Researcher: How does a nanobody grip a surface where greasy side chains sit among charged ones and exposed backbone? The target is UPF0235 protein HY04AAS1_1378 from Hydrogenobaculum sp.

Target sequence: MILRVKVKPNAKTVSVEQLEDKSLKISIKSPPVNGKANEELIKVLSEFLKVSKSKINIKAGKSSREKLVEIYD

Starting nanobody: EVQLVESGGGVVQPGGSLRLSCAASGFAVSEYWMYWYRQAAGIERELIAYILDSGFIKYVDSVKGRFTISRDNSENTMYLQMNSLRAEDTGLYYCARFPEGKKYTVENPLAGLHWGQGTLVTVSS

Predicted structure:
Amino acid sequence: MILRVKVKPNAKTVSVEQLEDKSLKISIKSPPVNGKANEELIKVLSEFLKVSKSKINIKAGKSSREKLVEIYD
Amino acid sequence: EVQLVESGGGVVQPGGSLRLSCAASGFAVSEYWMYWYRQAAGIERELIAYILDSGFIKYVDSVKGRFTISRDNSENTMYLQMNSLRAEDTGLYYCARFPEGKKYTVENPLAGLHWGQGTLVTVSS
């Protein structure tokens, strides 16, 4: 499964919102540096979807606020 | 405008089966993330299964292999087929929809969902 994710780093609270285009806006507390934002994103998705972190892979968008995230089952 | 109505609950013996329905109005079930939760007396609502708009399905371990989630887009209805029912499956069963345009927070996930009223399942001999 592929999710389109828009990340908002440096947020006060962790949140998930589905937008009209069906992408997810995910606010995280981590700064957008050295993979810290990506690590928190995987943790949030793991808790939100009840899926192991090992089943979550960021396929694209390493240098972008918009990411493609793959979820294995 | 968003409404979810559960039906199909009842009293069954252990080992029995029930099929629950979640009829939706005001939105298409195929376009949203949909959930089944249950609540036993004195316990918080617990997630049991979900189906995403993509068709991705997940079950919790306690129901895996016994329960099947599905949807019929022409009837705008989500289903939960429950087989091999046990006494510990007794409870109030809710369907829920993920919100649109509102935040869903990790610290209060139940408050952000759109809920039905529930249907009662009793498993007793």

Modeller: Every structure and binding effect here is computed, with no experimental measurement behind it. Numbering is sequential along each chain. Initially, binder W33 in CDR1 rests on target L24, F48 and L49. CDR2 covers target M1, L49, I71 and D73, while CDR3 meets the target's S15 to Q18 strand and helical F48.

Researcher: Could Y35->D + D53->S + K103->D + Y104->W cost the binder some grip?

Modeller: Yes, the predicted grip loosens. Binder K103 originally lies against target S15, and Y104 against target F48. The mutant cannot be placed reliably, and no single mutation can be blamed.

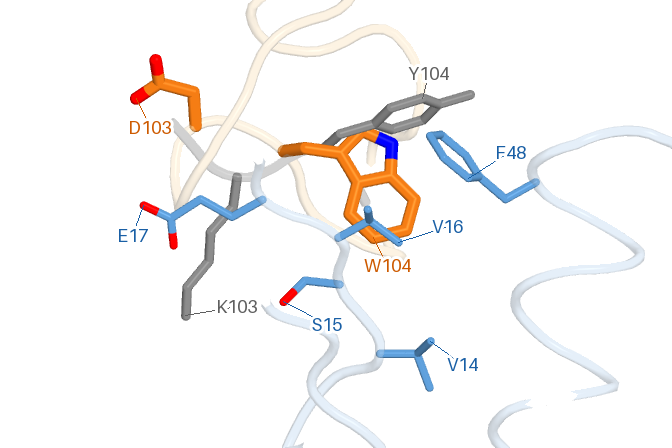
Y104->W and K103->D overlaid on the starting pose, with old side chains gray, new ones orange, and target residues including S15, V16 and F48 blue. Throughout, dashed lines are the polar contacts of just the one model drawn; only those that persist from model to model count as bonds in the text.

Researcher: Is binding stronger or weaker with Y32->W + Y35->V + Y50->W + F56->I?

Modeller: Weaker, in the prediction. Binder Y50 normally hydrogen-bonds to the target's L49 backbone, and F56 covers target M1, I71 and D73. Disturbing either could matter, but the new pose is uncertain.

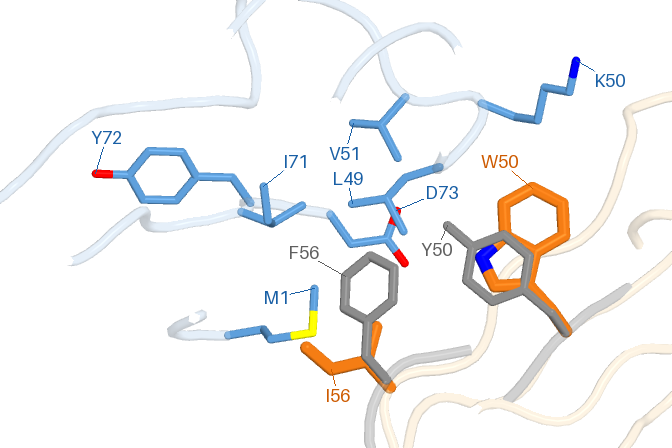
F56->I and Y50->W overlaid on the starting pose, near target M1, L49 and I71.

Researcher: Is K102->G a stronger binder than the running best?

Modeller: No, it is predicted to be equivalent. Both lysine and glycine only graze target V16 and E17, suggesting that this CDR3 side chain contributes little.

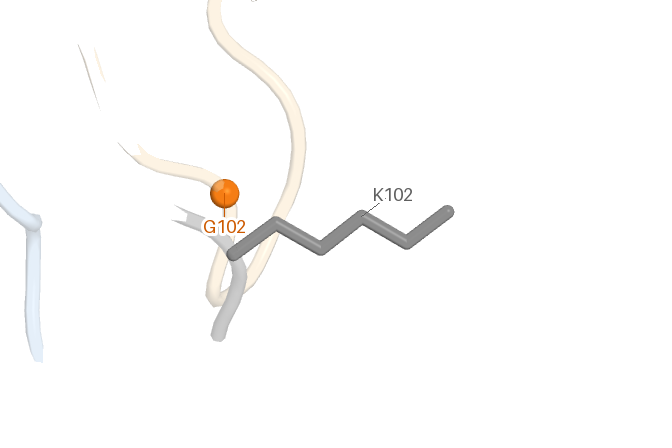
K102->G, with no target residue near enough to draw.

Researcher: Could K102->R loosen the grip?

Modeller: No, the modelled grip stays about as before. Arginine keeps the positive charge but merely brushes target E17, forming no salt bridge.

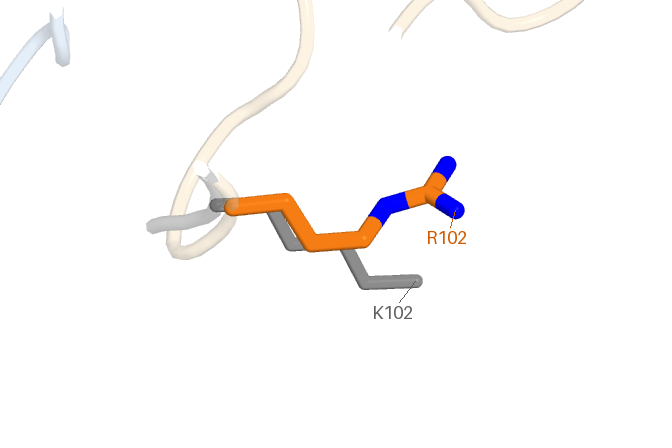
K102->R, with no target residue in drawing range.

Researcher: Stronger or weaker for W33->F + D53->N + K58->W + Y104->L?

Modeller: Neither; predicted binding is about equal. The smaller binder residues at 33 and 104 lose target L49 and F48 respectively, while W58 in CDR2 gains packing and a hydrogen bond to the target's K50 backbone. Gains may offset losses.

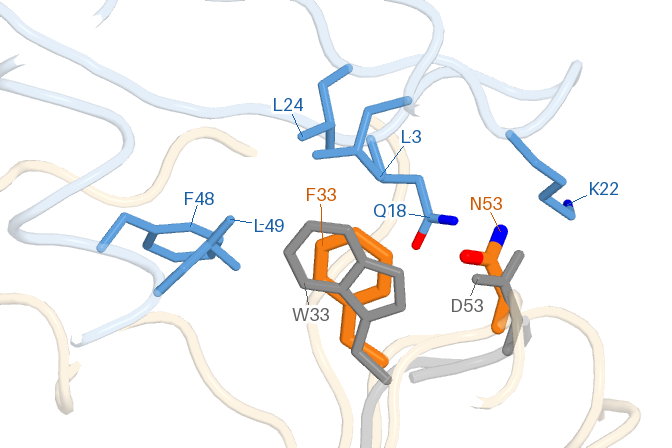
W33->F and D53->N with target Q18, K22, L24, F48 and L49.

Researcher: Does Y104->D bind more strongly than the running best?

Modeller: No, it is expected to bind more weakly. The tyrosine pairs its backbone with target V16 and lays its ring on target F48. A short, charged aspartate probably suits that nonpolar patch poorly, though no dependable pose emerges.

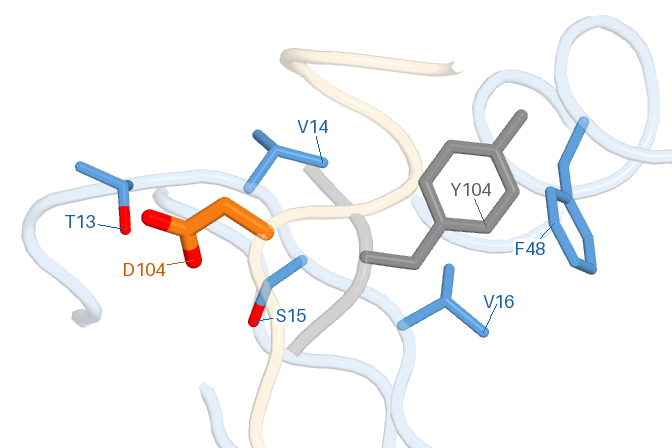
Y104->D overlaid on the starting pose, beside target V16 and F48.

Researcher: Might E100->D cost some grip?

Modeller: No, the computed grip holds. This CDR3 glutamate skims target Q18, E20 and K22. The shorter aspartate keeps no steady contact, but there seems little to lose.

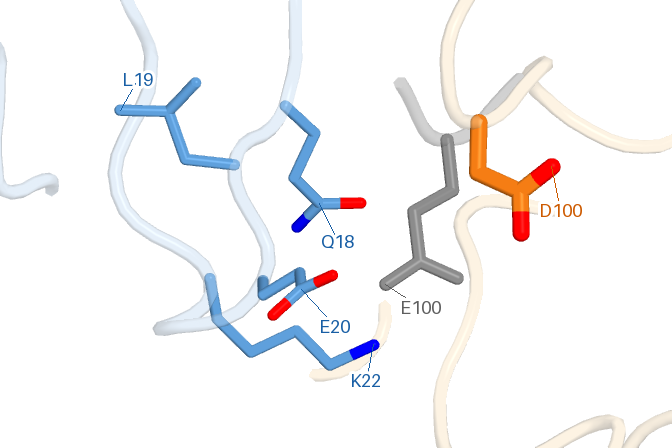
E100->D near target Q18, L19, E20 and K22.

Researcher: Which word fits F56->E, stronger or weaker?

Modeller: Weaker, by prediction. The mutant's pose is unresolved, but glutamate removes a ring from target M1 and I71 and could bring negative charge near target D73. Both are plausible penalties.

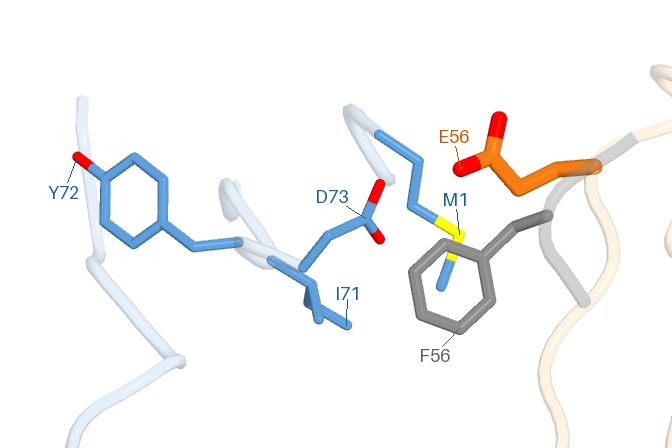
F56->E with target M1, I71, Y72 and D73.

Researcher: Is G101->R stronger than the running best?

Modeller: No, it is computed to be about equivalent, although its pose is doubtful. This CDR3 glycine lightly touches target E17 and Q18, and I cannot say where arginine would sit.

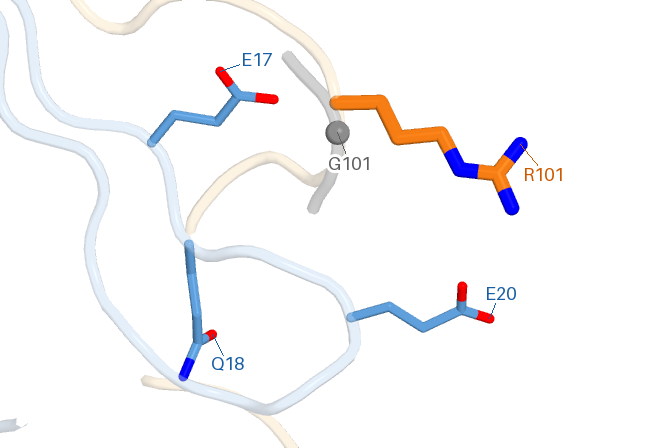
G101->R near target E17, Q18 and E20.

Researcher: Could E31->Q weaken the hold?

Modeller: No, the predicted hold is much the same. This CDR1 position goes from brushing target K22 to hydrogen-bonding it through the binder's backbone, without evident benefit.

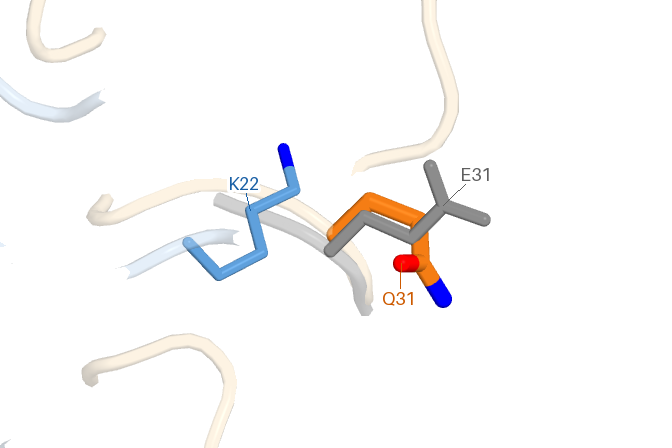
E31->Q beside target K22.

Researcher: Stronger or weaker with F56->W + K102->Q + K103->T + Y104->F?

Modeller: Neither; modelled binding is about equal. Binder W56 still covers target M1, I71 and D73, and F104 retains target V16 and F48. Binder Q102 stays peripheral, while T103 eases off target S15. Exchanging one aromatic ring for another seems tolerated here.

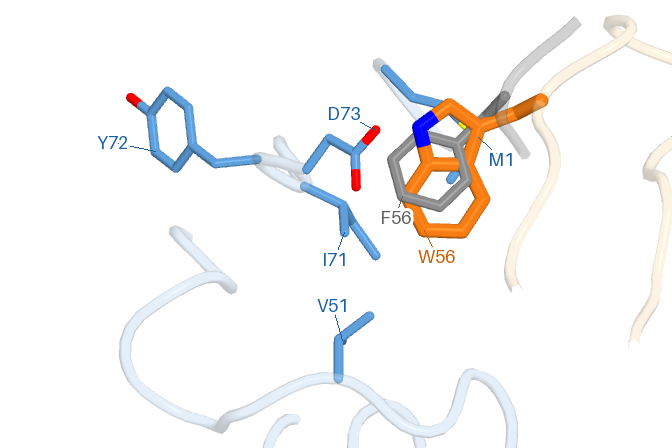
F56->W with target M1, I71 and D73.

Researcher: Does G101->I bind more tightly than the running best?

Modeller: No, predicted binding is weaker, with no trustworthy pose. A branched residue might strain the loop beside target E17 and Q18. Size alone is a poor explanation, since arginine comes out level.

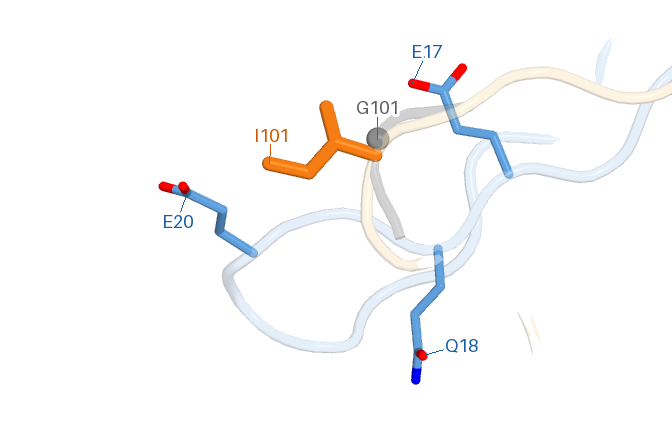
G101->I near target E17, Q18 and E20.

Researcher: Could Y32->Q cost the binder some grip?

Modeller: No, the predicted grip tightens greatly, and this becomes the running best. Either residue only grazes target K22, but neighbouring binder W33 now packs against and hydrogen-bonds to target Q18, and framework L47 meets target K50. The benefit may be indirect, with glutamine letting CDR1 settle differently. The L47 contact also appears in neutral mutants, so it is unlikely to suffice.

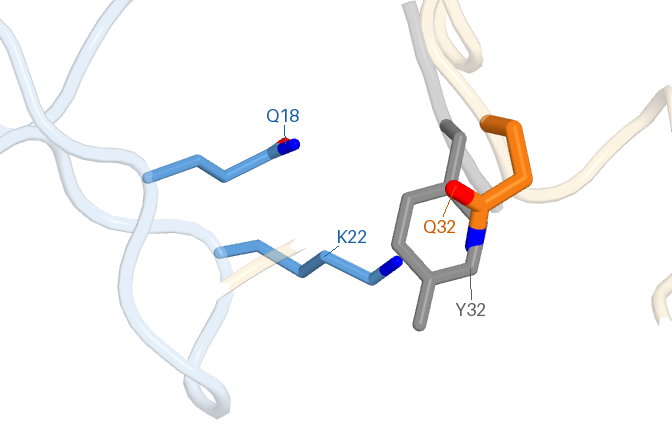
Y32->Q with target Q18 and K22.

Researcher: With Q32 kept, is Y35->W + Y50->F + L52->W + K103->H stronger or weaker?

Modeller: Far weaker, as modelled. The tryptophans add packing on target F48, L3 and L49, and histidine keeps contact with target E17. However, binder F50 lacks the hydroxyl that bonds to the target's L49 backbone, and binder F56 loses target I71 and D73. Added bulk may displace useful contacts, though the causes cannot be separated.

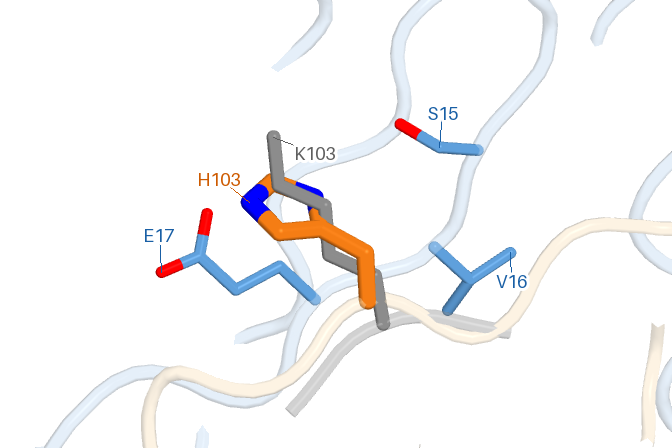
K103->H beside target S15, V16 and E17.

Researcher: Is Y104->W alone stronger than the running best?

Modeller: Yes, it is predicted to be stronger, and it is carried forward. Tryptophan preserves the backbone bond to target V16 and the packing on V16 and F48, while also reaching target E47. Its larger ring probably fills the space between strand and helix better.

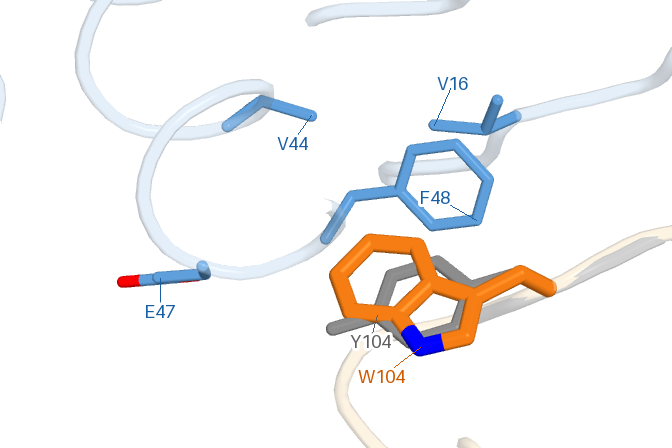
Y104->W among target V16, V44, E47 and F48.

Researcher: Might L52->F + E100->P + K102->G + V106->P loosen the grip?

Modeller: No, the computed grip tightens, and all four join the running best. Binder F52 adds target L49 to its M1 contact, G102 pairs backbones with target Q18, and P106 rests on target V14. Binder P100 keeps target E20 but gives up L19 and a salt bridge to K22. Prolines may steady CDR3, but no mutation earns individual credit.

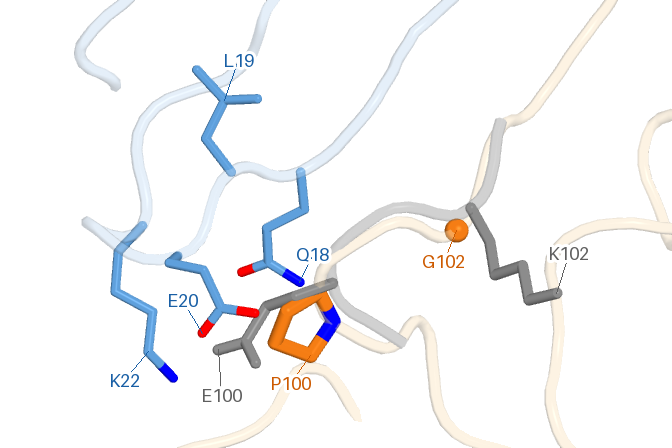
E100->P and K102->G with target Q18, L19, E20 and K22.

Researcher: Stronger or weaker for E31->R + S54->Y + F98->V + K103->H?

Modeller: Far weaker, in the prediction. Replacing binder F98 removes packing on target Q18 and F48 and a hydrogen bond to Q18. Binder R31 loses the bond to target K22, Y54 finds no steady partner, and H103 shifts from target S15 to E17. The missing ring is a plausible cause, but it is not tested alone.

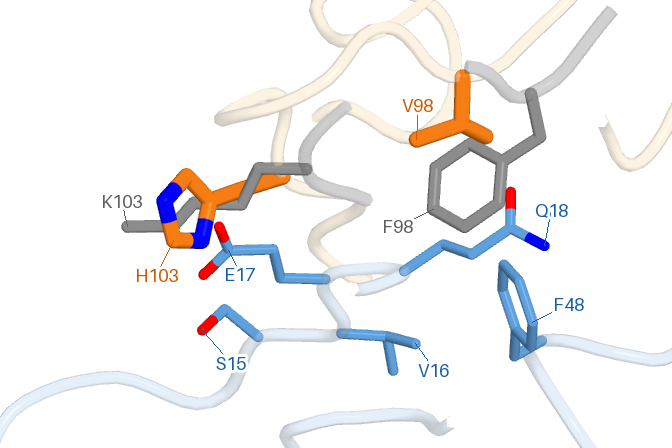
K103->H and F98->V with target S15, E17, Q18 and F48.

Researcher: Does Q32->W + F56->I + K103->T + W104->L bind more strongly than the running best?

Modeller: No, it is expected to be far weaker. Binder I56 keeps only target M1, L104 loses packing on target V16 and E47, and T103 slips from target S15. Binder W32 gains target Q18, apparently too little to compensate.

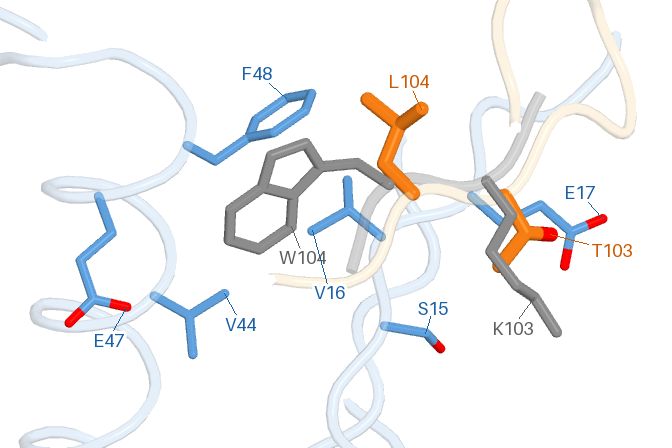
W104->L and K103->T with target S15, V16, E47 and F48.

Researcher: Could G102->A cost some grip?

Modeller: No, the predicted grip stays about the same. Alanine loses the backbone hydrogen bond to target Q18, which suggests that this particular bond is dispensable.

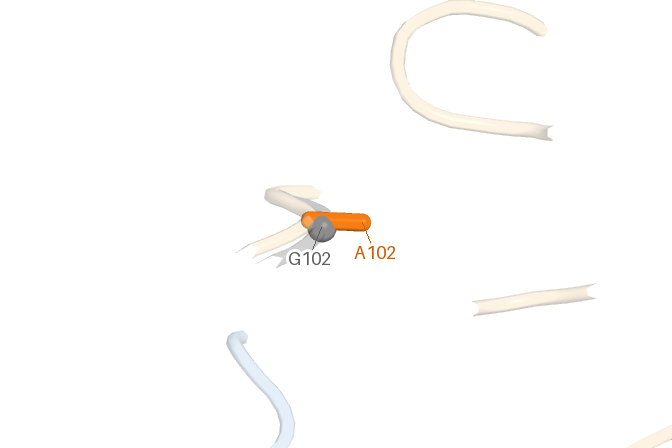
G102->A, with no target residue close enough to show.

Researcher: Which design comes out best overall?

Modeller: The one carrying Y32->Q + L52->F + E100->P + K102->G + Y104->W + V106->P. It is predicted to bind far better than the start, with a confidently modelled interface.

Its sequence: EVQLVESGGGVVQPGGSLRLSCAASGFAVSEQWMYWYRQAAGIERELIAYIFDSGFIKYVDSVKGRFTISRDNSENTMYLQMNSLRAEDTGLYYCARFPPGGKWTPENPLAGLHWGQGTLVTVSS

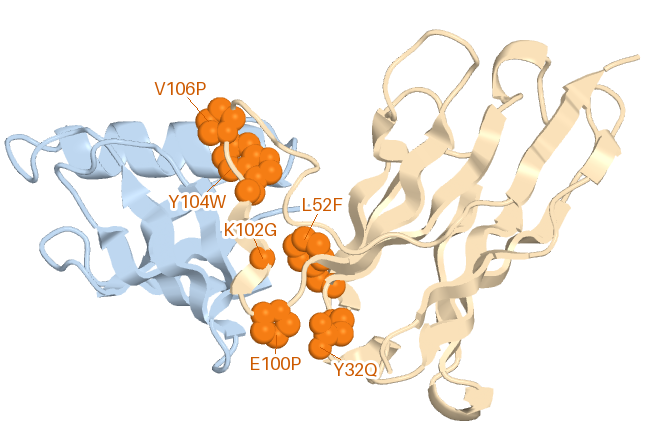
The whole final complex, with the target pale blue, the binder pale orange and side chains that differ from the start as orange spheres.

Researcher: What does this target want from a binder?

Modeller: The predictions favor aromatic cover of its nonpolar patches: binder W33, F98 and W104 around target F48, and binder F52 and a ring at 56 around target M1. They also favor keeping binder Y50 bonded to the target's L49 backbone, and CDR3 paired with the target strand at V16. Glutamine at binder 32 and tryptophan at 104 have the clearest individual support, whereas F52 and the prolines are supported only as part of a group. Binder position 102 is permissive.

They disfavor acidic residues at binder 56 or 104, isoleucine at 101, and combinations that replace Y50 or trade the rings at 56 or 98 for smaller aliphatic side chains.